Q: The target is NAD(P)H-dependent oxidoreductase subunit E from Alphaproteobacteria.

Its sequence is: MTAERTISTIRDDLTIAISEVRTRYPNARSAIMPALYLAQDKYGTLDGTVYQAIAEILDVPEIYVFEVASFYTLYHREAVGRFHLQMCTNVSCMLLGAYDLLGHLEGRLGIKAGATTDDGRFSIRAVECIGACDRAPVMMVNEDYHNDLTRARVDALLDGLEEIDTILDDLEETISEGMS

The starting minibinder is: MLEFNLRVLFERMDRLYAMIDRMIREGERDGSEEGRRLIARAFEYIEEVDRTGEKLVARLEEIVRNA

Structure prediction before any mutation:
Amino acid sequence: MTAERTISTIRDDLTIAISEVRTRYPNARSAIMPALYLAQDKYGTLDGTVYQAIAEILDVPEIYVFEVASFYTLYHREAVGRFHLQMCTNVSCMLLGAYDLLGHLEGRLGIKAGATTDDGRFSIRAVECIGACDRAPVMMVNEDYHNDLTRARVDALLDGLEEIDTILDDLEETISEGMS
Amino acid sequence: MLEFNLRVLFERMDRLYAMIDRMIREGERDGSEEGRRLIARAFEYIEEVDRTGEKLVARLEEIVRNA
């Protein structure tokens, strides 16, 4: 008799570990991804029963768990950068200089739209509609909208994202060296 | 909202915590002075990762707000 895939069994197995991990993150929604990682490590596969159990433990709507899980799977399947830049190039954005900004972005990162930088940090895509054209020029960084863009604002955004990623790279190197 | 970019940050941090947990387990297994130093170093890294994570969440929120 195996009851490993019932909601109550999964909840009992994961409650302590997920509750502990939850305390390390600023809110329950940000803890969904590490919770999915723990479940994948334990069960090998993720399904709706696991999503429901995680949602109950974290007290979040199940749809949020599913959305994060779907994005996690897509991220690991496709070769996109850690920061995926999607520049809006529809008519309204084009009239306000979106192609000039796209060219600036390509020049700054040394890649063309559709490509990913060699270090895996950034990828660029030109998209026709992201639903925020009244705030053009607009770009998404992953799922976050950045409106009323200029060359300077794009540069400031990229500088900040590079800073964050570099700090994490350095910390990982320090810890790796300290393990020996 | 910052939800996806926070996920990228936290995925990287989880890798760091896993490395630190390995250090602690290795130090406990060893039991020597070298093992105790490894554990002490691991606890220092936990504090650094926690502090850095708080700073980076705040920094990421600032970047979104100002860009």
């Amino acid at each position: 008799m195996t009851a490993e895939r019932t909601i109550s069994t999964i909840r009992d197995d994961l409650t302590i570990a997920i509750s502990e991990v939850r305390t390390r993150y600023p809110n329950a929604r940000s803890a969904i991804m590490p919770a999915l990682y723990l479940a994948q490590d334990k069960y090998g596969t993720l399904d709706g029963t696991v999503y429901q159990a995680i949602a109950e433990i974290l007290d979040v709507p199940e749809i949020y768990v599913f959305e994060v899980a779907s994005f996690y799977t897509l991220y690991h399947r496709e070769a996109v950068g850690r920061f995926h830049l999607q520049m809006c190039t529809n008519v309204s954005c084009m009239l306000l200089g979106a192609y000039d900004l796209l060219g600036h972005l390509e020049g700054r990162l040394g890649i063309k739209a559709g490509a990913t930088t060699d270090d895996g940090r950034f990828s660029i895509r030109a998209v026709e509609c992201i639903g925020a054209c009244d705030r053009a020029p607009v770009m998404m960084v992953n799922e976050d909208y950045h409106n009323d863009l200029t060359r300077a604002r794009v540069d400031a955004l990229l500088d900040g994202l590079e800073e964050i990623d570099t700090i994490l790279d350095d910390l990982e190197e320090t810890i790796s060296e300290g393990m020996s | 909202m910052l939800e996806f970019n926070l996920r990228v940050l936290f995925e990287r941090m989880d890798r760091l915590y896993a490395m630190i947990d390995r250090m602690i387990r290795e130090g406990e297994r060893d039991g020597s002075e070298e093992g105790r130093r490894l554990i002490a170093r691991a606890f220092e890294y936990i504090e650094e990762v926690d502090r850095t994570g708080e700073k980076l969440v705040a920094r990421l929120e600032e970047i979104v707000r100002n860009a």

A: Every structure and binding outcome here is computed rather than measured.

Q: True or false: the binder's R7→L variant is predicted to outperform the starting design.

A: True. In the binder's first helix, arginine lies against target M33 and F71, whereas leucine meets V68 and F71. Binder V8 also reaches F71. An uncharged side chain probably suits this greasy patch. The variant becomes the incumbent, the best design so far.

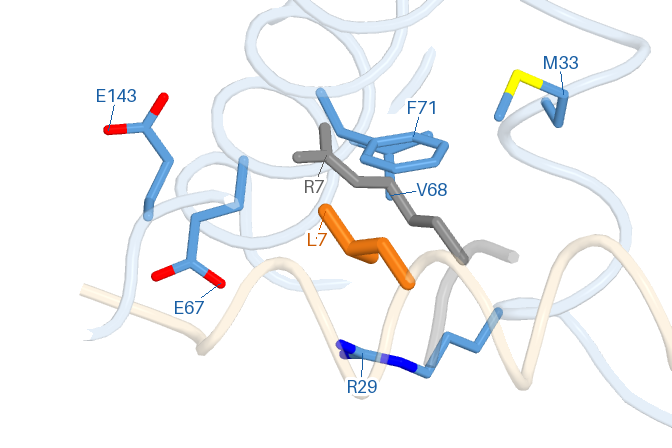
R7→L, with the old side chain gray, the new one orange, and target residues including M33, V68 and F71 blue. Each close-up shows one of several predicted models, with close polar atoms joined by dashes; some don't hold up in repeat predictions, and the text doesn't count them.

Q: Does the N5→L/M19→L variant hold the target more tightly in the model?

A: Seemingly yes. Binder position 5 trades hydrogen bonds with target N142, D144 and the V141 backbone for nonpolar contact with G160 and L161. Binder L19 keeps target I175 and M179 but gives up E172 and S176. The binder repositions: its M1 settles against target R153, A156 and L157, while its F4 leaves F71 and its L7 leaves V68. This step cannot separate the substitutions, and both carry forward.

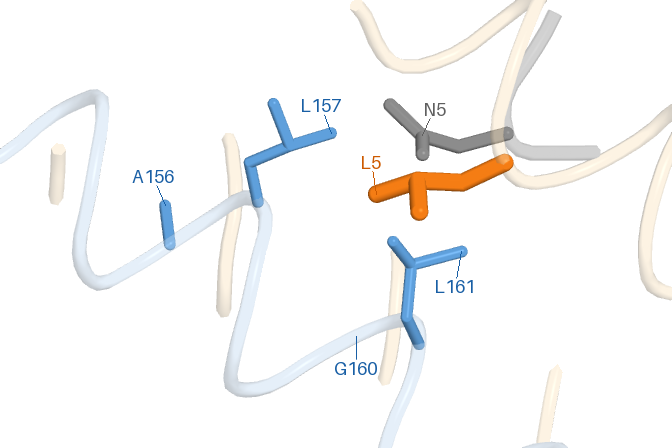
N5→L near target G160 and L161, with the old binder laid onto the new pose.

Q: M1→F/Y45→I: keep or toss, going by predicted binding?

A: Toss; it worsens greatly. At the binder's tip, phenylalanine touches the same target residues as methionine. In the second helix, isoleucine keeps target I175 but loses the tyrosine's contact with T174. Binder R41 also loses its hydrogen bond to the target's G178 backbone, and binder V49 leaves L171. Either substitution could be responsible.

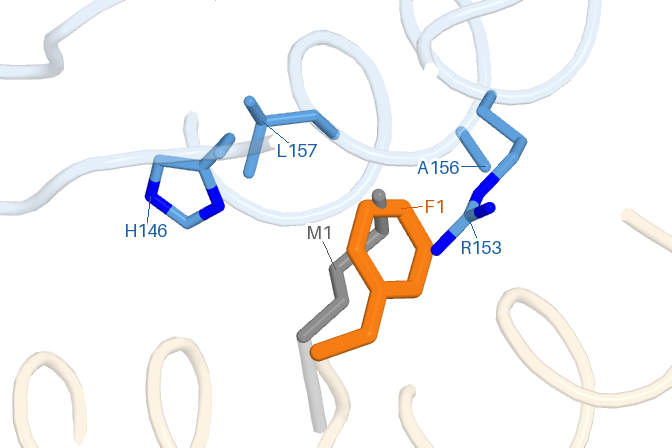
M1→F beside target R153, A156 and L157.

Q: Does R12→D/V49→W compromise predicted binding relative to the incumbent?

A: Yes, severely. Binder R12 forms salt bridges with target D165, D169 and E172, despite sitting near the positive R82. Aspartate pairs with R82 but forfeits the acidic partners. Binder W49 adds target L168 to valine's contact with L171, while binder L56 loses L168. Charge reversal is a plausible cause, though crowding by tryptophan may contribute.

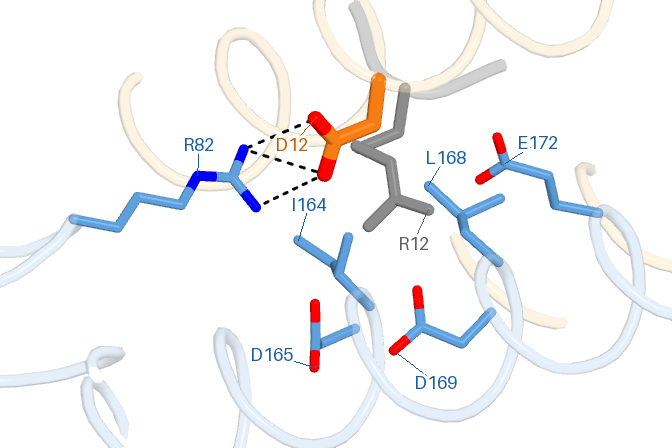
R12→D among target R82, D165, D169 and E172.

Q: Will L19→M/I63→L let the binder engage the target more strongly in the model?

A: No, about as strongly. Binder M19 keeps target I175 and exchanges M179 for E172 and S176. Late in the second helix, leucine at 63 keeps target D159 but loses A156. These modest nonpolar swaps appear tolerated, and the incumbent stays.

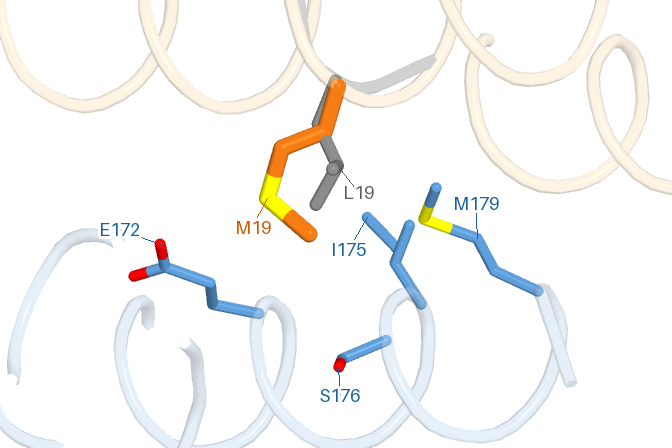
L19→M near target E172, I175, S176 and M179.

Q: Is the predicted interaction likely to be reinforced by M1→Y?

A: No, likely undermined. Methionine rests on target R153, A156 and L157, but tyrosine only grazes D144. The binder shifts, pulling its F4 off target V141, H146 and L157. The rigid, polar-tipped ring may fit poorly where a flexible chain fits well.

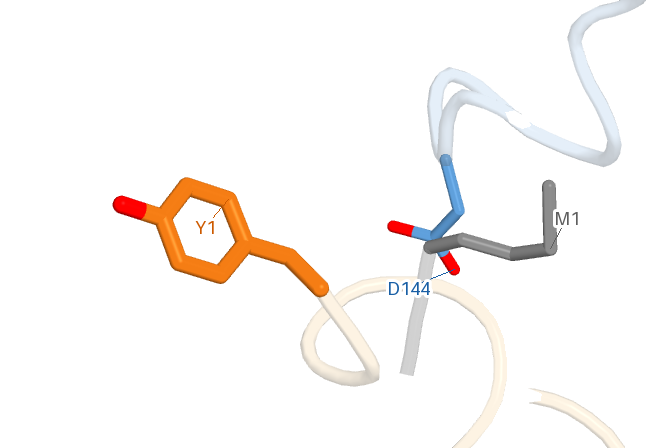
M1→Y with target D144.

Q: True or false: the L19→R/I63→L variant would outperform the incumbent in predicted binding.

A: False, the two would roughly tie. Binder R19 replaces nonpolar contact with target I175 and M179 with a salt bridge to E172 and a hydrogen bond to S176. Binder L63 again loses target A156. The polar gains at 19 may offset the lost packing.

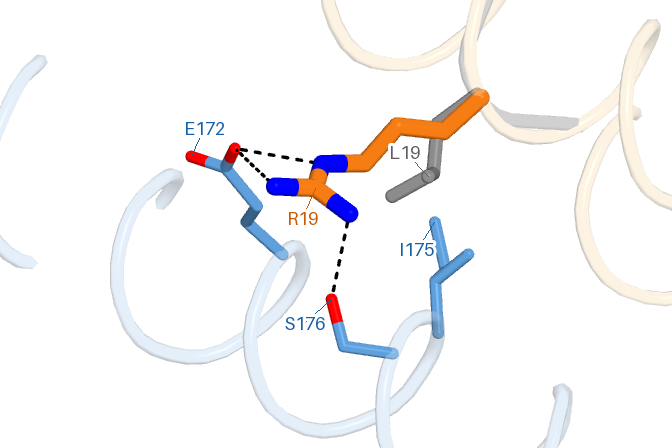
L19→R near target E172, I175 and S176.

Q: Does the L5→I/L38→S variant hold on more tightly in the model?

A: Seemingly not; its grip loosens. Binder I5 keeps target L161 but moves from G160 toward V141, its backbone hydrogen-bonding to D144. The pose changes, and binder M1 loses its patch. Binder L38 only skims target G178 and M179, and serine has no lasting contact. Isoleucine's different branching is the likelier cause, though it is not isolated.

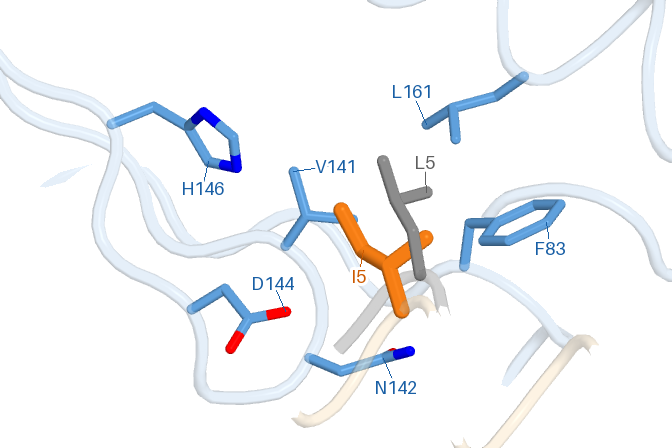
L5→I near target V141, D144 and L161.

Q: L19→R/M23→G: keep or toss, on the predictions?

A: Toss; binding worsens. Binder R19 now lies against target M179 and hydrogen-bonds to its backbone, while glycine nearly abandons the contact that binder M23 makes with M179. The binder moves, dislodging its M1. Since R19 is tolerated in an earlier pairing, suspicion falls on glycine, which removes a side chain and tends to weaken helices.

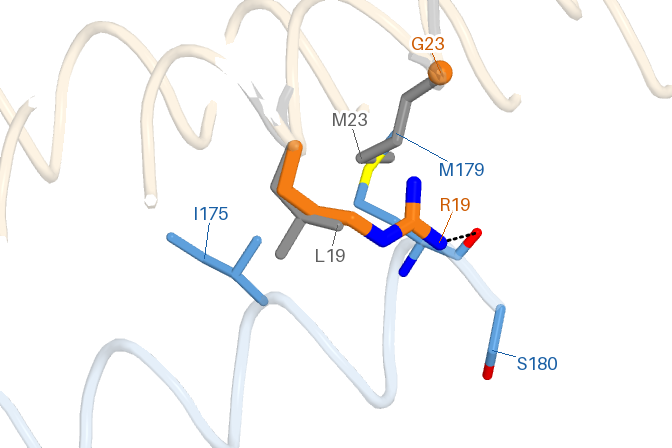
L19→R/M23→G near target I175, M179 and S180.

Q: Does L60→I/I63→R compromise modelled binding?

A: No, it roughly matches the incumbent. Binder I60 keeps target I164 but loses G160. Binder R63 retains contact with target A156 and D159 and adds salt bridges to D159 and E163. The charges are complementary, but the pair brings no clear gain and is not kept.

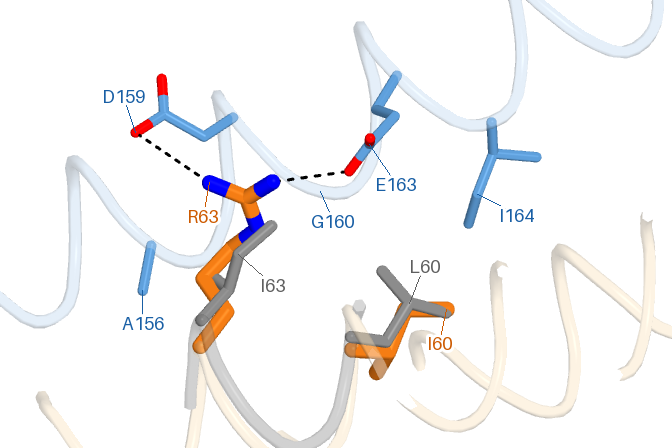
L60→I/I63→R beside target D159, G160, E163 and I164.

Q: Will L38→K let the binder engage more strongly, as predicted?

A: No, about as strongly. Leucine brushes target G178 and M179, and lysine brushes only M179. This binder position seems too peripheral for the added charge to matter.

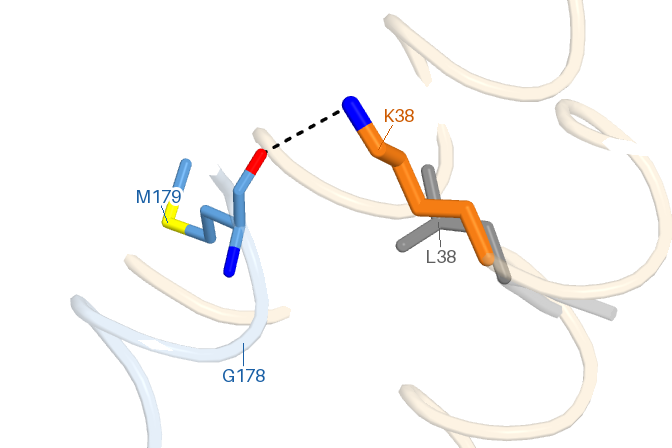
L38→K near target G178 and M179.

Q: Is the modelled interaction likely to be reinforced by I63→L alone?

A: No, likely left as is. Leucine stays against target D159 and loses A156, a contact that appears dispensable. The incumbent is unchanged.

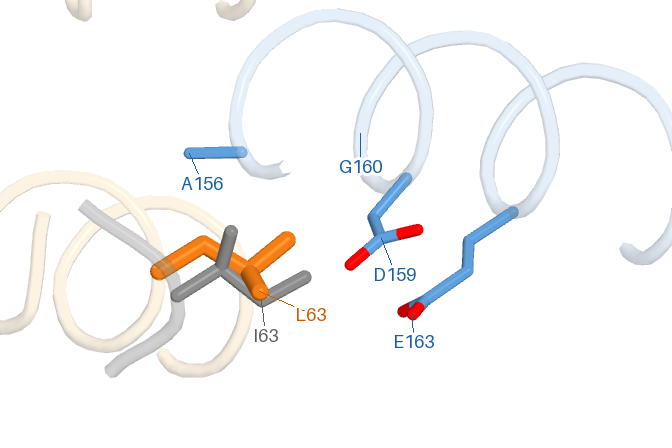
I63→L beside target A156 and D159.

Q: True or false: M1→G/V49→E is expected to outperform the incumbent.

A: False, it would underperform. Glycine gives up methionine's patch and merely skims target D144, Y145 and H146. The binder shifts, and its F4 loses target V141, H146 and L157. Binder E49 still touches target L171, but puts a charge against a nonpolar side chain. Both changes could hurt.

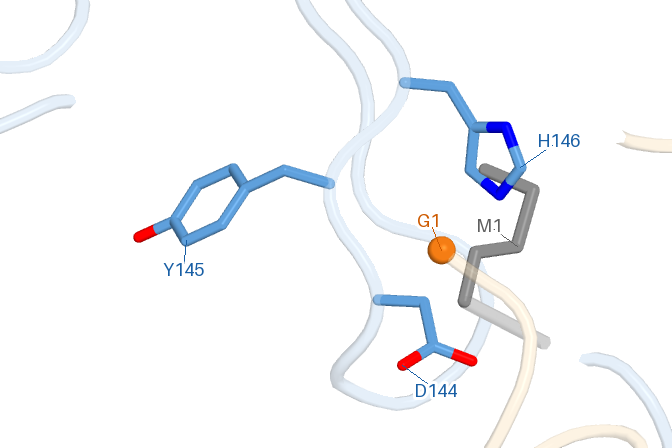
M1→G near target D144, Y145 and H146.

Q: Does the L5→A/E26→Y variant grip more tightly in the model?

A: Seemingly not; its grip loosens sharply. Alanine loses leucine's contact with target G160 and L161, the pose changes, and binder M1 again comes away. Binder E26 only grazes target M179, and tyrosine finds no stable partner. Lost bulk at 5 is the more plausible cause, although the substitutions come together.

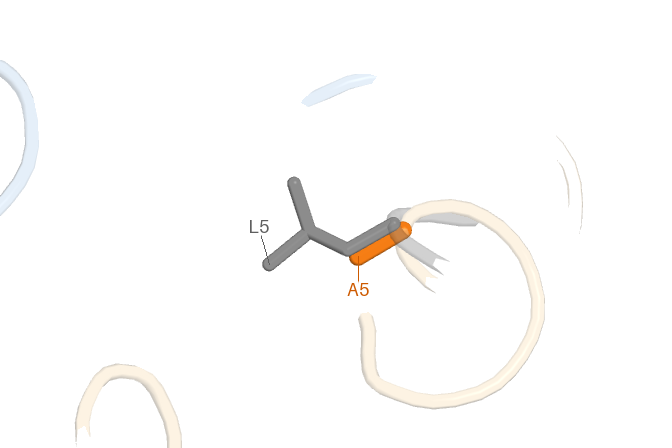
L5→A, with no target residue close enough to be drawn.

Q: L9→S: keep or toss, for predicted binding?

A: Either; binding is essentially unaffected. Serine still touches target I164, as leucine does. Binder L5 and L56 also pick up I164, perhaps compensating for the smaller side chain. The incumbent retains L9.

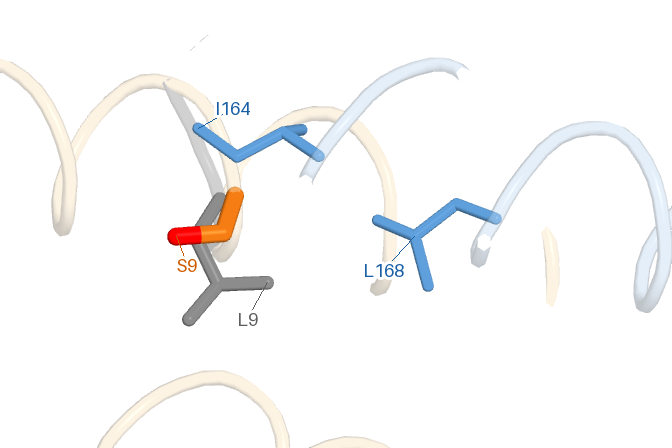
L9→S near target I164 and L168.

Q: Does M1→F/L9→Y compromise predicted binding?

A: Yes, severely. Binder F1 again preserves methionine's contacts, while Y9 loses firm contact with target I164 and only brushes it and L168. The contacts do not readily explain so large a drop. Both variants carrying F1 fare very poorly, but each includes another substitution.

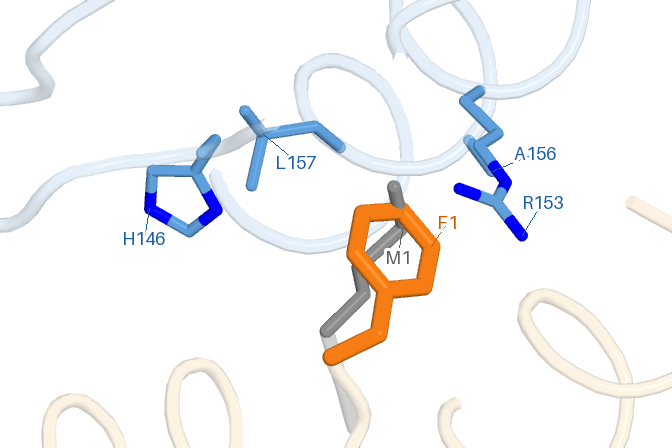
M1→F beside target H146, R153, A156 and L157.

Q: Will R12→D alone let the binder engage more strongly in the model?

A: No, far less strongly. Aspartate pairs with target R82 but loses the salt bridges to D165, D169 and E172, and sits close to the like-charged D165. The binder shifts and its M1 detaches. This substitution suffices for a large loss without W49, suggesting that the acidic cluster matters more than R82.

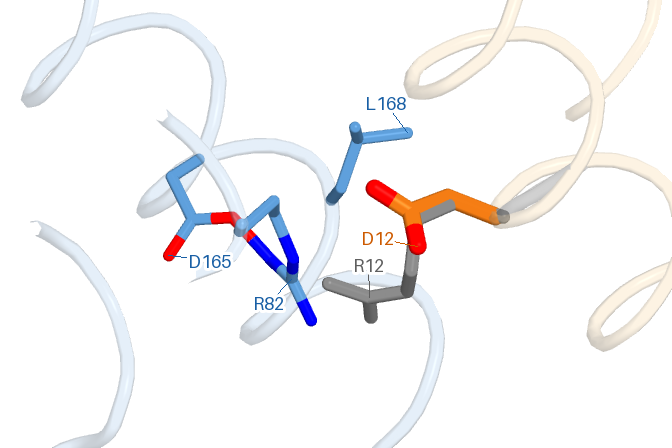
R12→D near target R82, D165 and L168.

Q: Is the predicted interaction likely to be reinforced by L7→R/I63→L?

A: Yes, likely reinforced. In the incumbent's pose, binder L7 has no lasting target contact, whereas arginine forms a salt bridge with target D144. Binder L63 keeps target D159 and loses A156. Since I63→L alone ties, arginine probably supplies the gain. This reverses the first step, apparently because the binder's repositioning has given position 7 different surroundings. Both substitutions are kept.

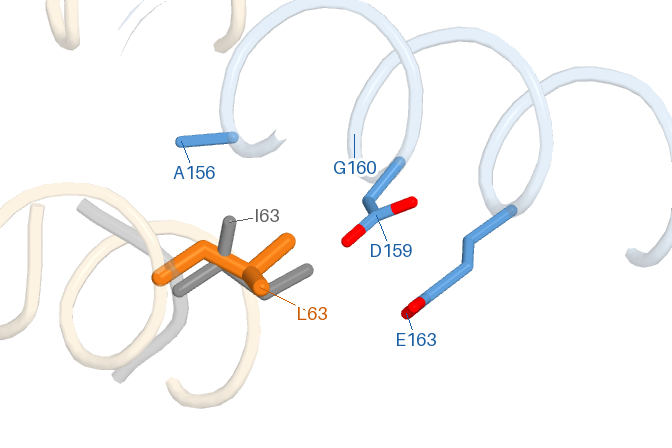
I63→L near target A156, D159, G160 and E163.

Q: Which design is best overall?

A: The one from that last step, which differs from the start by N5→L/M19→L/I63→L. It is predicted to bind far better than the starting design, with a confidently modelled interface.

Its sequence is: MLEFLLRVLFERMDRLYALIDRMIREGERDGSEEGRRLIARAFEYIEEVDRTGEKLVARLEELVRNA

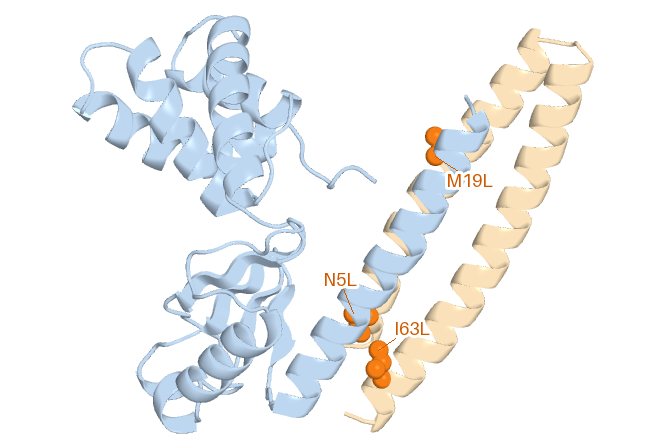
The final complex, with the target pale blue, the binder pale orange, and side chains that differ from the start as orange spheres.

Q: What does this target want from a binder?

A: The predictions favor a largely nonpolar face along the target's C-terminal helices, supported by well-placed positive charges. At one end, they favor flexible methionine at binder position 1, against target R153 and L157, and leucine at 5, against L157, G160 and L161. Binder F4 and V8, never varied, also meet target L161. Farther along, binder L16, V49 and L56 cover the surface around target L168 and L171, while binder M23 reaches M179 and Y45 reaches T174 and I175.

Arginine is favored at binder position 12, facing target D165, D169 and E172, and in the final pose at 7, facing D144. There is more latitude elsewhere in the binder: 9 tolerates serine, 38 lysine, 19 methionine or arginine, and 63 leucine or arginine, some of these seen only in pairs.

The clearest things to avoid are aspartate at binder position 12 and tyrosine at 1. On evidence from paired substitutions only, the predictions also discourage phenylalanine or glycine at 1, alanine or isoleucine at 5, and glycine at 23. They favor preserving the seating of the binder's N-terminal end, which is lost in many of the variants expected to bind more weakly.